Antibody Fv mutations at the interface with a glutaredoxin domain-containing protein

The target is a eukaryotic glutaredoxin domain-containing protein: MPAVNPAKELVKENKAIIFSATYCPYCRKAKDVLKSTGAKFKIVEVDVEKKGNELRKGLYSLTGRTSVPAVFVHGKFIGGCNDGPGVVPLQKKGKLVPLLKEAGAL

The starting antibody Fv, numbered sequentially along each chain, is: VH: EVQLVQSGAEVKKPGESLKISCKGSGYTFTDYNIGWVRQMPGKGLEWMGIILPVNSEARYSPSFQGQVTISADKSISTAYLQWSSLKASDTAMYYCARLPYDGGIIAFDIWGQGTMVTVSS VL: DIQMTQSPSTLSASVGDRVTITCRASQSVYDNLAWYQQRPGKAPKLLIYKISSLESGVPSRFSGSGSGTEFTLTISSLQPDDFATYYCQHFDLLPPLFTFGQGTKVEIK

Structure prediction before any mutation:
């Protein structure tokens, strides 16, 4: 019985964080969008983490989704690549950079 | 139009090598993974592995690890499945299929027409 | 590894019938479940992903439901083009693993 959600802890510890899988093309695209802003962000590749299953369960508990990528800024889930709303639509609307600045990641 | 077009049917003998192909068109090839799926005559679908065209990394089903090689040439938008030494038990239909990982879509959305491989003495 | 078992293996039905196919997983599969249709001699076609989301161009007579370990594909009013074999599929992220059910053949009665 986990008393601590490891994904929640990582979200709390990082101003911007992406949960990703190395084999996921949309994870790569989301990382590229974040990199293009110049922001500092943590990357967690859940498919190579020793506690990957615990991270996946923690993400599901936080977001209601098992899919990657999952991006958090200032402790708030902002979606994946193209959904929920996602870094791509947020960048197109000019909203991604302000969120990152407000969080102190940029 | 998004398409995956596979190479033609093959008739081979045991011990021969074989490389079949799957060419993607109508989309950005490196934005998606390509999976390979086997269907033995009269049987169901079996996932064999995926290729990540962006970096040429392959991931295999445990049942097929070491049995085949999956690869891609992103410069010509083509994925490959190959055997170094065919067995009669490799007789099957082989499909390639495109895998989007966007928005929780973790399913094969576009399929090639299939390549029938027949291995007999 | 997660096993996916479909039931029934074969069913006979008439045009207009409501058809329900069940897919049972050996463990919880969260929301990573899809359904495919394979007509004789053709490649599979994606019908439903993420349990209940219809793929573009798929008729609304197809629907998916379920949670945990038990999932259903429903065809509300069977049409001539629906005589086919149907497969459920689970995706496991860690490691990446796609598991298909054994298939359900829907035959004309």

All structures and binding effects described here are computed, and confirming them would take experiments.

The first mutant combines heavy-chain D31Y and L52S with light-chain Y30E. Originally, heavy-chain Asp31 forms a salt bridge with target Lys29, heavy-chain Leu52 rests against target Tyr23, and light-chain Tyr30 lies on target Tyr60 and Thr66. In the prediction, this mutant looks like a step backward. It has no reliable pose, so the lost charge pair cannot be separated from the reduced nonpolar surface as a cause. The starting design remains the parent sequence.

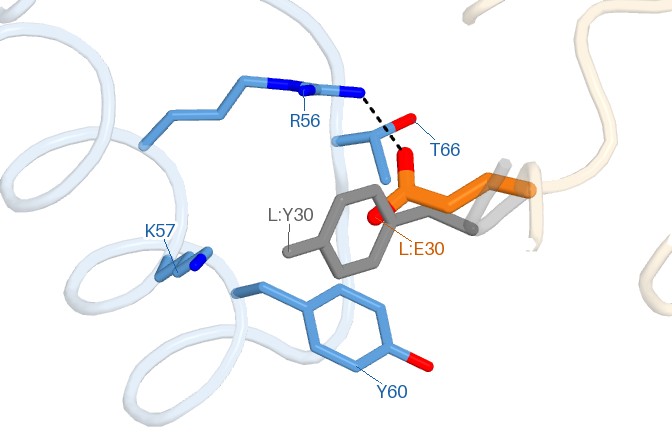
Light-chain Y30E is shown with the old side chain in gray, the new one in orange, and target Arg56, Lys57, Tyr60 and Thr66 in blue. Only one of the repeated predictions is pictured each time, with dashes for its possible hydrogen bonds; the discussion ignores those that don't recur across predictions.

Heavy-chain D102N neutralizes an aspartate that contacts target Tyr26, hydrogen-bonds to target Asn82 and lies near the like-charged target Asp83. When D102N is modeled, the complex is destabilized. The new contacts are uncertain, but any relief of charge repulsion apparently fails to make up for losing the carboxylate.

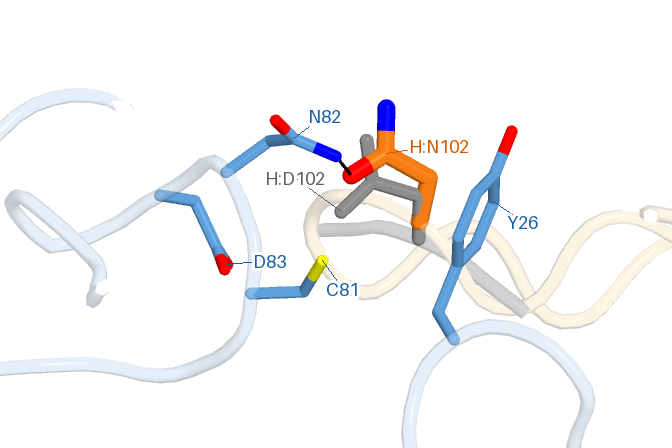
Heavy-chain D102N is shown with target Tyr26, Asn82 and Asp83.

Heavy-chain V54F enlarges a CDR-H2 valine that touches target Arg28. Under this variant, interaction with the target is predicted to be favored. Phe54 meets the same arginine, and its flat ring probably covers more of that long side chain. V54F enters the parent sequence.

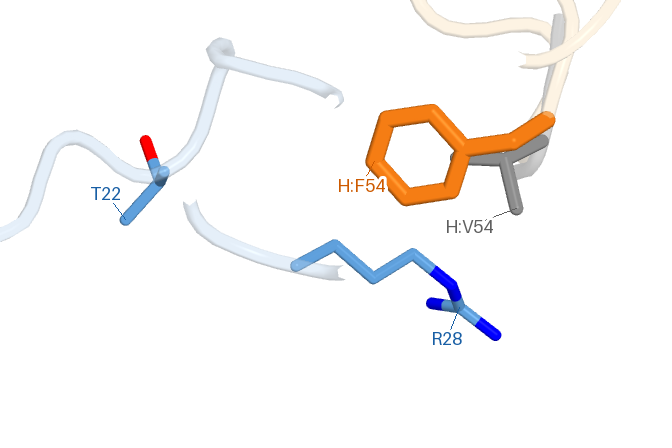
Heavy-chain V54F is shown with target Thr22 and Arg28.

The next mutant carries heavy-chain N33M and F54E with light-chain D31Y. Heavy-chain Asn33 hydrogen-bonds to the target Tyr23 backbone and touches target Pro25, heavy-chain Phe54 covers target Arg28, and light-chain Asp31 hydrogen-bonds to target Thr66. The computed result looks like a large step backward, and the mutant is dropped. No dependable binding geometry emerges; replacing two hydrogen-bonding residues and the ring together may remove too much support.

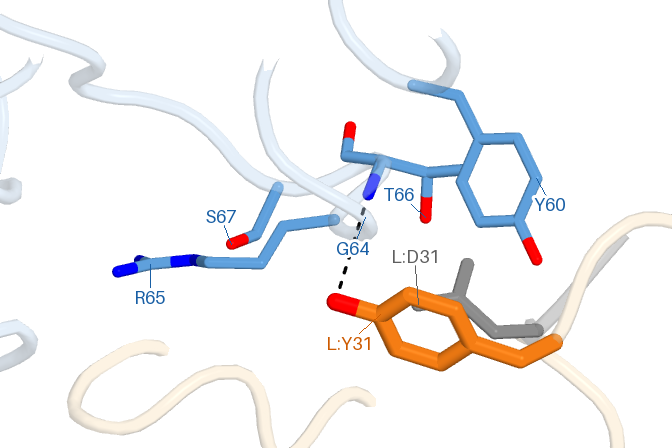
Light-chain D31Y is shown with target Tyr60, Arg65 and Thr66.

Heavy-chain N55K replaces a CDR-H2 asparagine that has no persistent contact with the target. When N55K is modeled, the complex is strongly stabilized. Lys55 donates a hydrogen bond to the backbone of target Thr22, and its longer reach and positive charge may both contribute. N55K joins V54F in the parent sequence.

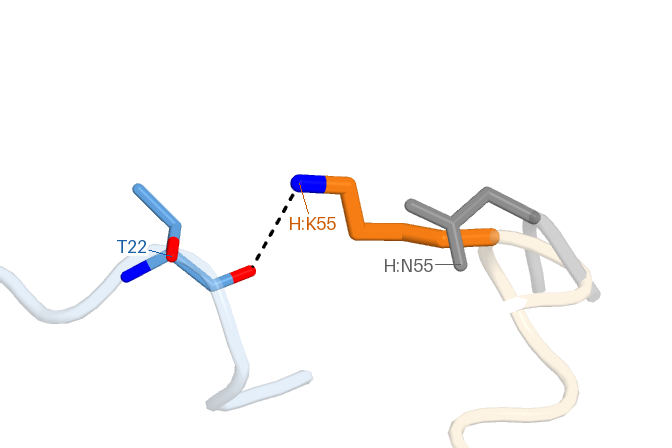
Heavy-chain N55K is shown with target Thr22.

Heavy-chain G104S adds a side chain to a CDR-H3 glycine that only grazes target Ser67 and Asp83. Under this variant, binding is expected to be strongly disfavored. Ser104 brushes only Asp83, while heavy-chain Tyr101 loses target Pro25 and light-chain Tyr30 loses target Arg56. These indirect losses suggest that glycine permits a loop shape on which other contacts depend, and it is retained.

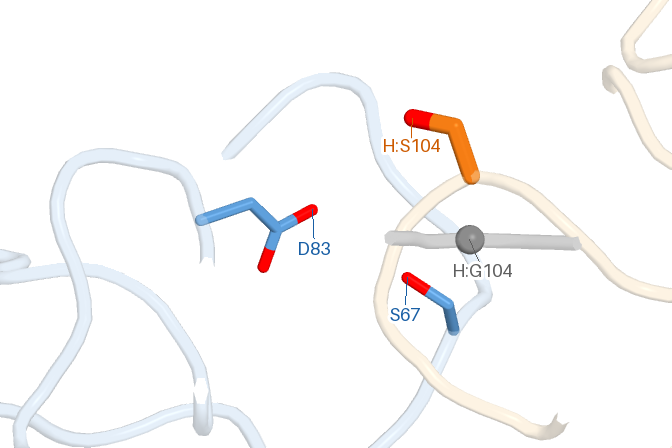
Heavy-chain G104S is shown with target Ser67 and Asp83.

Heavy-chain K55N and Y101W are next combined with light-chain D92N. In the parent sequence, heavy-chain Lys55 bonds to target Thr22, heavy-chain Tyr101 lies across target Tyr23, Cys24 and Pro25, and light-chain Asp92 pairs with target Arg56. As modeled, the mutant looks like a major setback and is not kept.

Heavy-chain Trp101 retains all three neighbors, but heavy-chain Asn55 scarcely reaches the target and light-chain Asn92 trades the salt bridge for a hydrogen bond. Heavy-chain Phe54 also loses target Tyr23, Cys24 and Pro25, although heavy-chain Leu52 gains target Pro25 and heavy-chain Arg59 gains a salt bridge to target Asp47. Reversing N55K probably explains part of the decline, but no mutation is isolated.

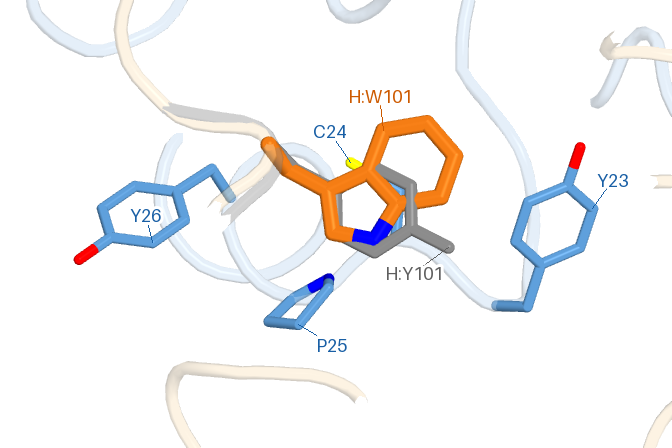
Heavy-chain Y101W is shown with target Tyr23, Cys24 and Pro25.

Light-chain Y30R replaces a CDR-L1 tyrosine lying against target Arg56, Tyr60 and Thr66. When Y30R is modeled, the complex is greatly destabilized. The new arginine keeps the latter two contacts but loses target Arg56, plausibly because a positive charge suits this basic patch less well than an aromatic ring.

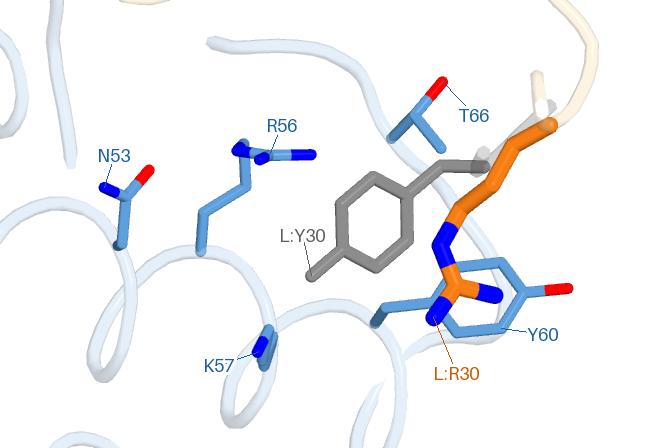
Light-chain Y30R is shown with target Arg56, Lys57, Tyr60 and Thr66.

Heavy-chain Y101I puts a branched aliphatic residue in place of the ring spanning target Tyr23, Cys24 and Pro25. Under this variant, the interaction is predicted to be disfavored. Ile101 touches the first two but misses the proline, suggesting that it is too short to cover the whole segment. The parent sequence is unchanged.

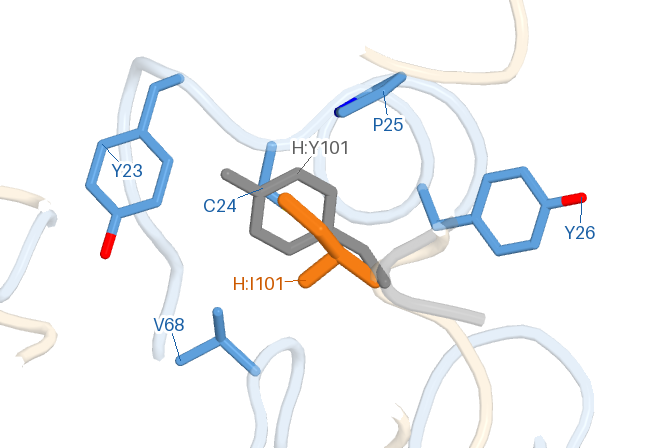
Heavy-chain Y101I is shown with target Tyr23, Cys24 and Pro25.

Heavy-chain L52I moves the branch point of a side chain resting on target Tyr23. In the prediction, this mutant looks like a wash and is set aside. Ile52 keeps the contact, as might be expected of a similar hydrophobic residue. Light-chain Asp31 gains contact with target Arg65 while heavy-chain Lys55 loses its bond to target Thr22, so that bond alone may not explain the value of the lysine.

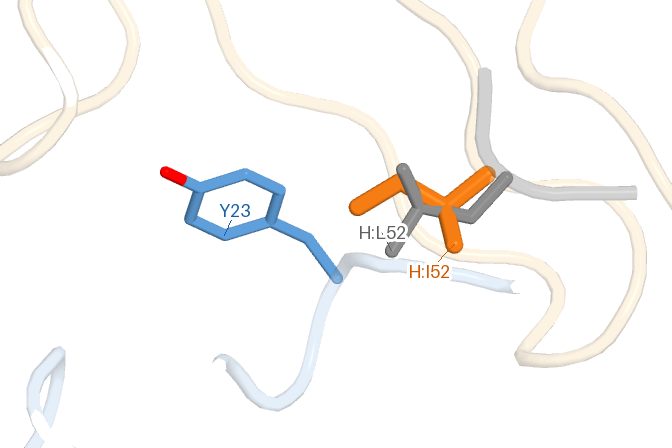
Heavy-chain L52I is shown with target Tyr23.

Heavy-chain L52I is then combined with heavy-chain I106D and light-chain P96G. The original leucine and proline both touch target Tyr23, whereas heavy-chain Ile106 has no consistent target partner. When these mutations are modeled, the complex is stabilized, and all three enter the parent sequence.

Heavy-chain Ile52 stays on target Tyr23, light-chain Gly96 only skims it, and heavy-chain Asp106 lightly touches target Ser67. Heavy-chain Arg59 gains contact with target Tyr23 and a salt bridge to target Asp47, and heavy-chain Asp31 gains target Lys29, while heavy-chain Phe54 and light-chain Leu93 lose target Tyr23. Because L52I alone is neutral, the benefit probably involves one or both of the other mutations, perhaps by letting the loops resettle.

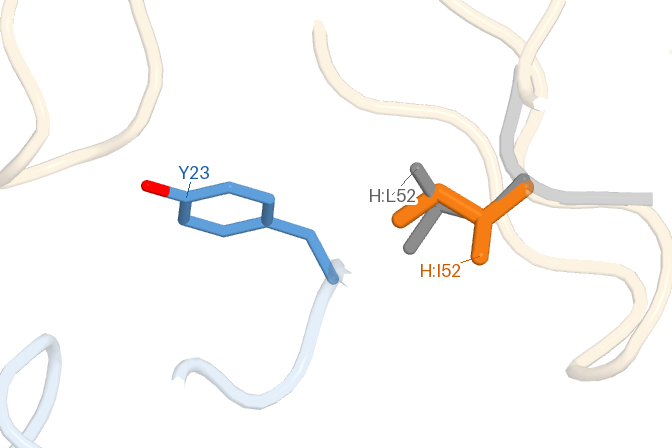
Heavy-chain L52I in the triple mutant is shown with target Tyr23.

Light-chain Y30Q removes a ring that now contacts target Arg56, Lys57, Tyr60 and Thr66. Under this variant, binding is expected to be disfavored. Gln30 loses both basic residues and light-chain Leu94 loses target Arg56, although light-chain Asp31 gains packing against target Thr66. Since a neutral replacement also falls short, the broad face of the tyrosine seems to matter, and it stays.

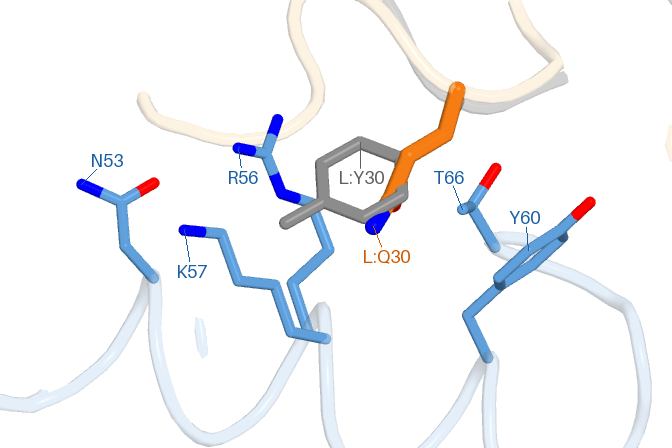
Light-chain Y30Q is shown with target Arg56, Lys57, Tyr60 and Thr66.

Light-chain F98I alters a CDR-L3 residue with no lasting target contact. The computed result looks essentially neutral. Ile98 also stays off the target, which likely explains the tolerance, and the mutation is not adopted.

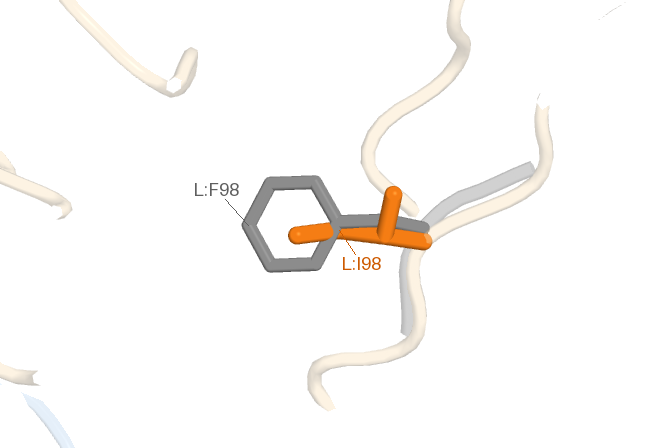
Light-chain F98I is shown with no target residue near enough to draw.

Light-chain D92T removes the carboxylate that forms a salt bridge with target Arg56. When D92T is modeled, the complex is destabilized. Thr92 makes only glancing contact with target Tyr23 and Arg56, and light-chain Leu94 loses target Asn53. The missing charge pair is the likely cause, consistent with the earlier mutant containing D92N.

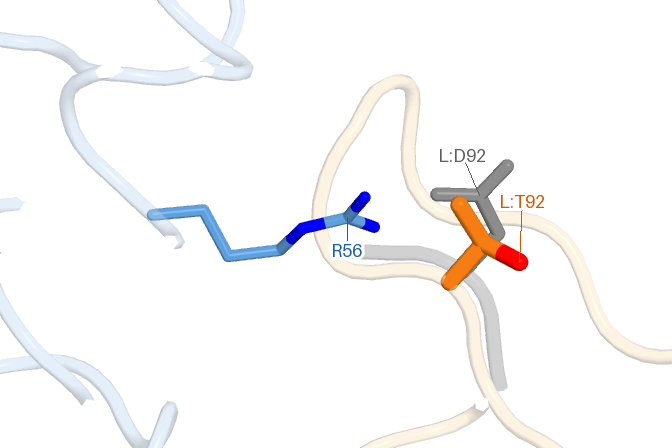
Light-chain D92T is shown with target Arg56.

Light-chain L93I, P95K and F98I change CDR-L3 together. Leu93 contacts target Val46, Arg56, Thr66 and Val68 and bonds through its backbone to target Tyr23; light-chain Pro95 grazes that tyrosine, and Phe98 lies off the interface. Under this variant, predicted binding is largely unaffected, and the parent sequence stands. Light-chain Ile93 loses both valines, while Lys95 and Ile98 make no regular target contact. The surviving backbone bond and contacts with target Arg56 and Thr66 may be sufficient.

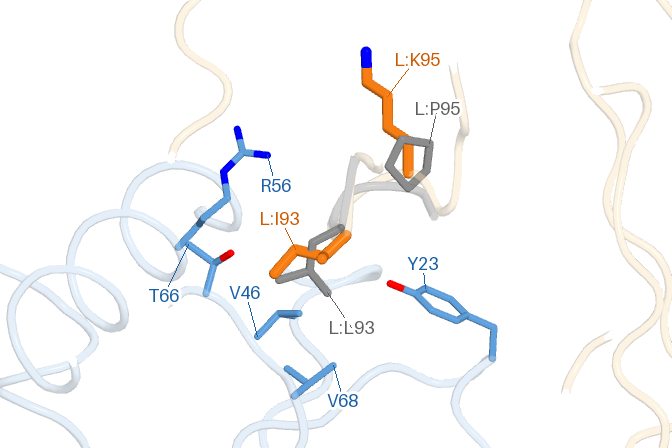
Light-chain L93I and P95K are shown with target Tyr23, Val46, Arg56, Thr66 and Val68.

Heavy-chain L99F enlarges a CDR-H3 residue that does not steadily engage the target. As modeled, the mutant looks like neither a gain nor a loss, and it is not kept. Phe99 likewise finds no target partner. Heavy-chain Phe54 regains target Tyr23 and heavy-chain Asp106 hydrogen-bonds to target Ser67, but light-chain Leu93 loses target Arg56, so the shifts may cancel.

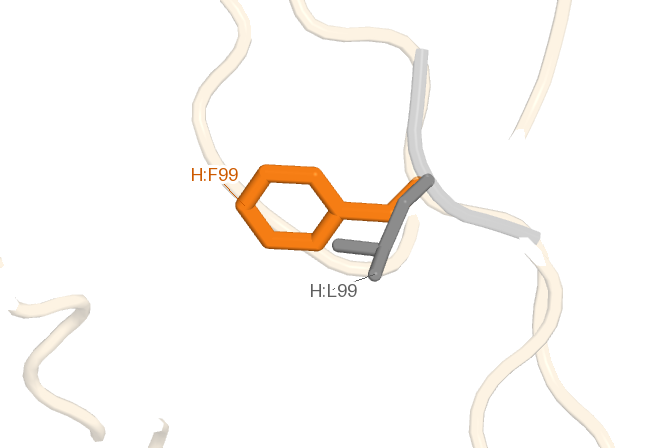
Heavy-chain L99F is shown with no target residue near enough to draw.

Light-chain N32S shortens a CDR-L1 residue that hydrogen-bonds to target Thr66. When N32S is modeled, the complex is about as stable as before, and the asparagine is retained. Ser32 no longer holds the target, suggesting that the bond is dispensable, perhaps because neighboring light-chain residues also engage that threonine.

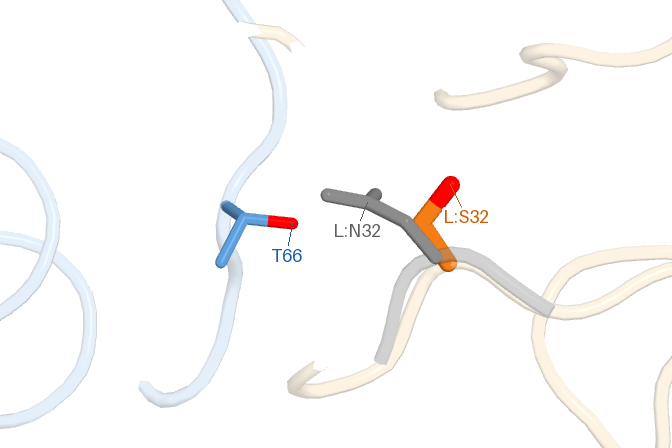
Light-chain N32S is shown with target Thr66.

The best design overall carries heavy-chain L52I, V54F, N55K and I106D with light-chain P96G. It has a confidently modeled interface and is predicted to bind far better than the starting design.

Its sequence is: VH: EVQLVQSGAEVKKPGESLKISCKGSGYTFTDYNIGWVRQMPGKGLEWMGIIIPFKSEARYSPSFQGQVTISADKSISTAYLQWSSLKASDTAMYYCARLPYDGGIDAFDIWGQGTMVTVSS VL: DIQMTQSPSTLSASVGDRVTITCRASQSVYDNLAWYQQRPGKAPKLLIYKISSLESGVPSRFSGSGSGTEFTLTISSLQPDDFATYYCQHFDLLPGLFTFGQGTKVEIK

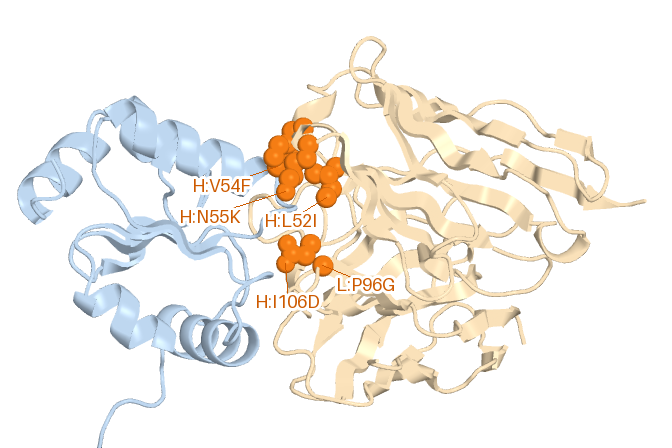
The whole final complex is shown with the target in pale blue, the binder in pale orange and the side chains that differ from the start as orange spheres.

For this target, the predictions favor a binder that covers two patches. Along the target segment from Thr22 to Lys29, they favor aromatic rings at heavy-chain positions 54 and 101, leucine or isoleucine at 52, and lysine at 55, which gives the clearest single gain. Heavy-chain Asp31, Tyr32, Asn33 and Arg59 surround these with polar contacts, although none is tested alone. On the patch formed by target Arg56, Lys57, Tyr60 and Thr66, the predictions favor tyrosine at light-chain position 30, aspartate at 92 and a branched hydrophobic residue at 93.

The models also prefer aspartate at heavy-chain position 102 and glycine at 104, while heavy-chain Asp106 and light-chain Gly96 are supported only in combination with heavy-chain Ile52. Light-chain positions 32 and 98 and heavy-chain position 99 tolerate the substitutions tried. The predictions argue against giving up the rings at light-chain 30 and heavy-chain 101, placing a positive charge beside target Arg56, neutralizing light-chain Asp92 or heavy-chain Asp102, and adding a side chain at heavy-chain Gly104.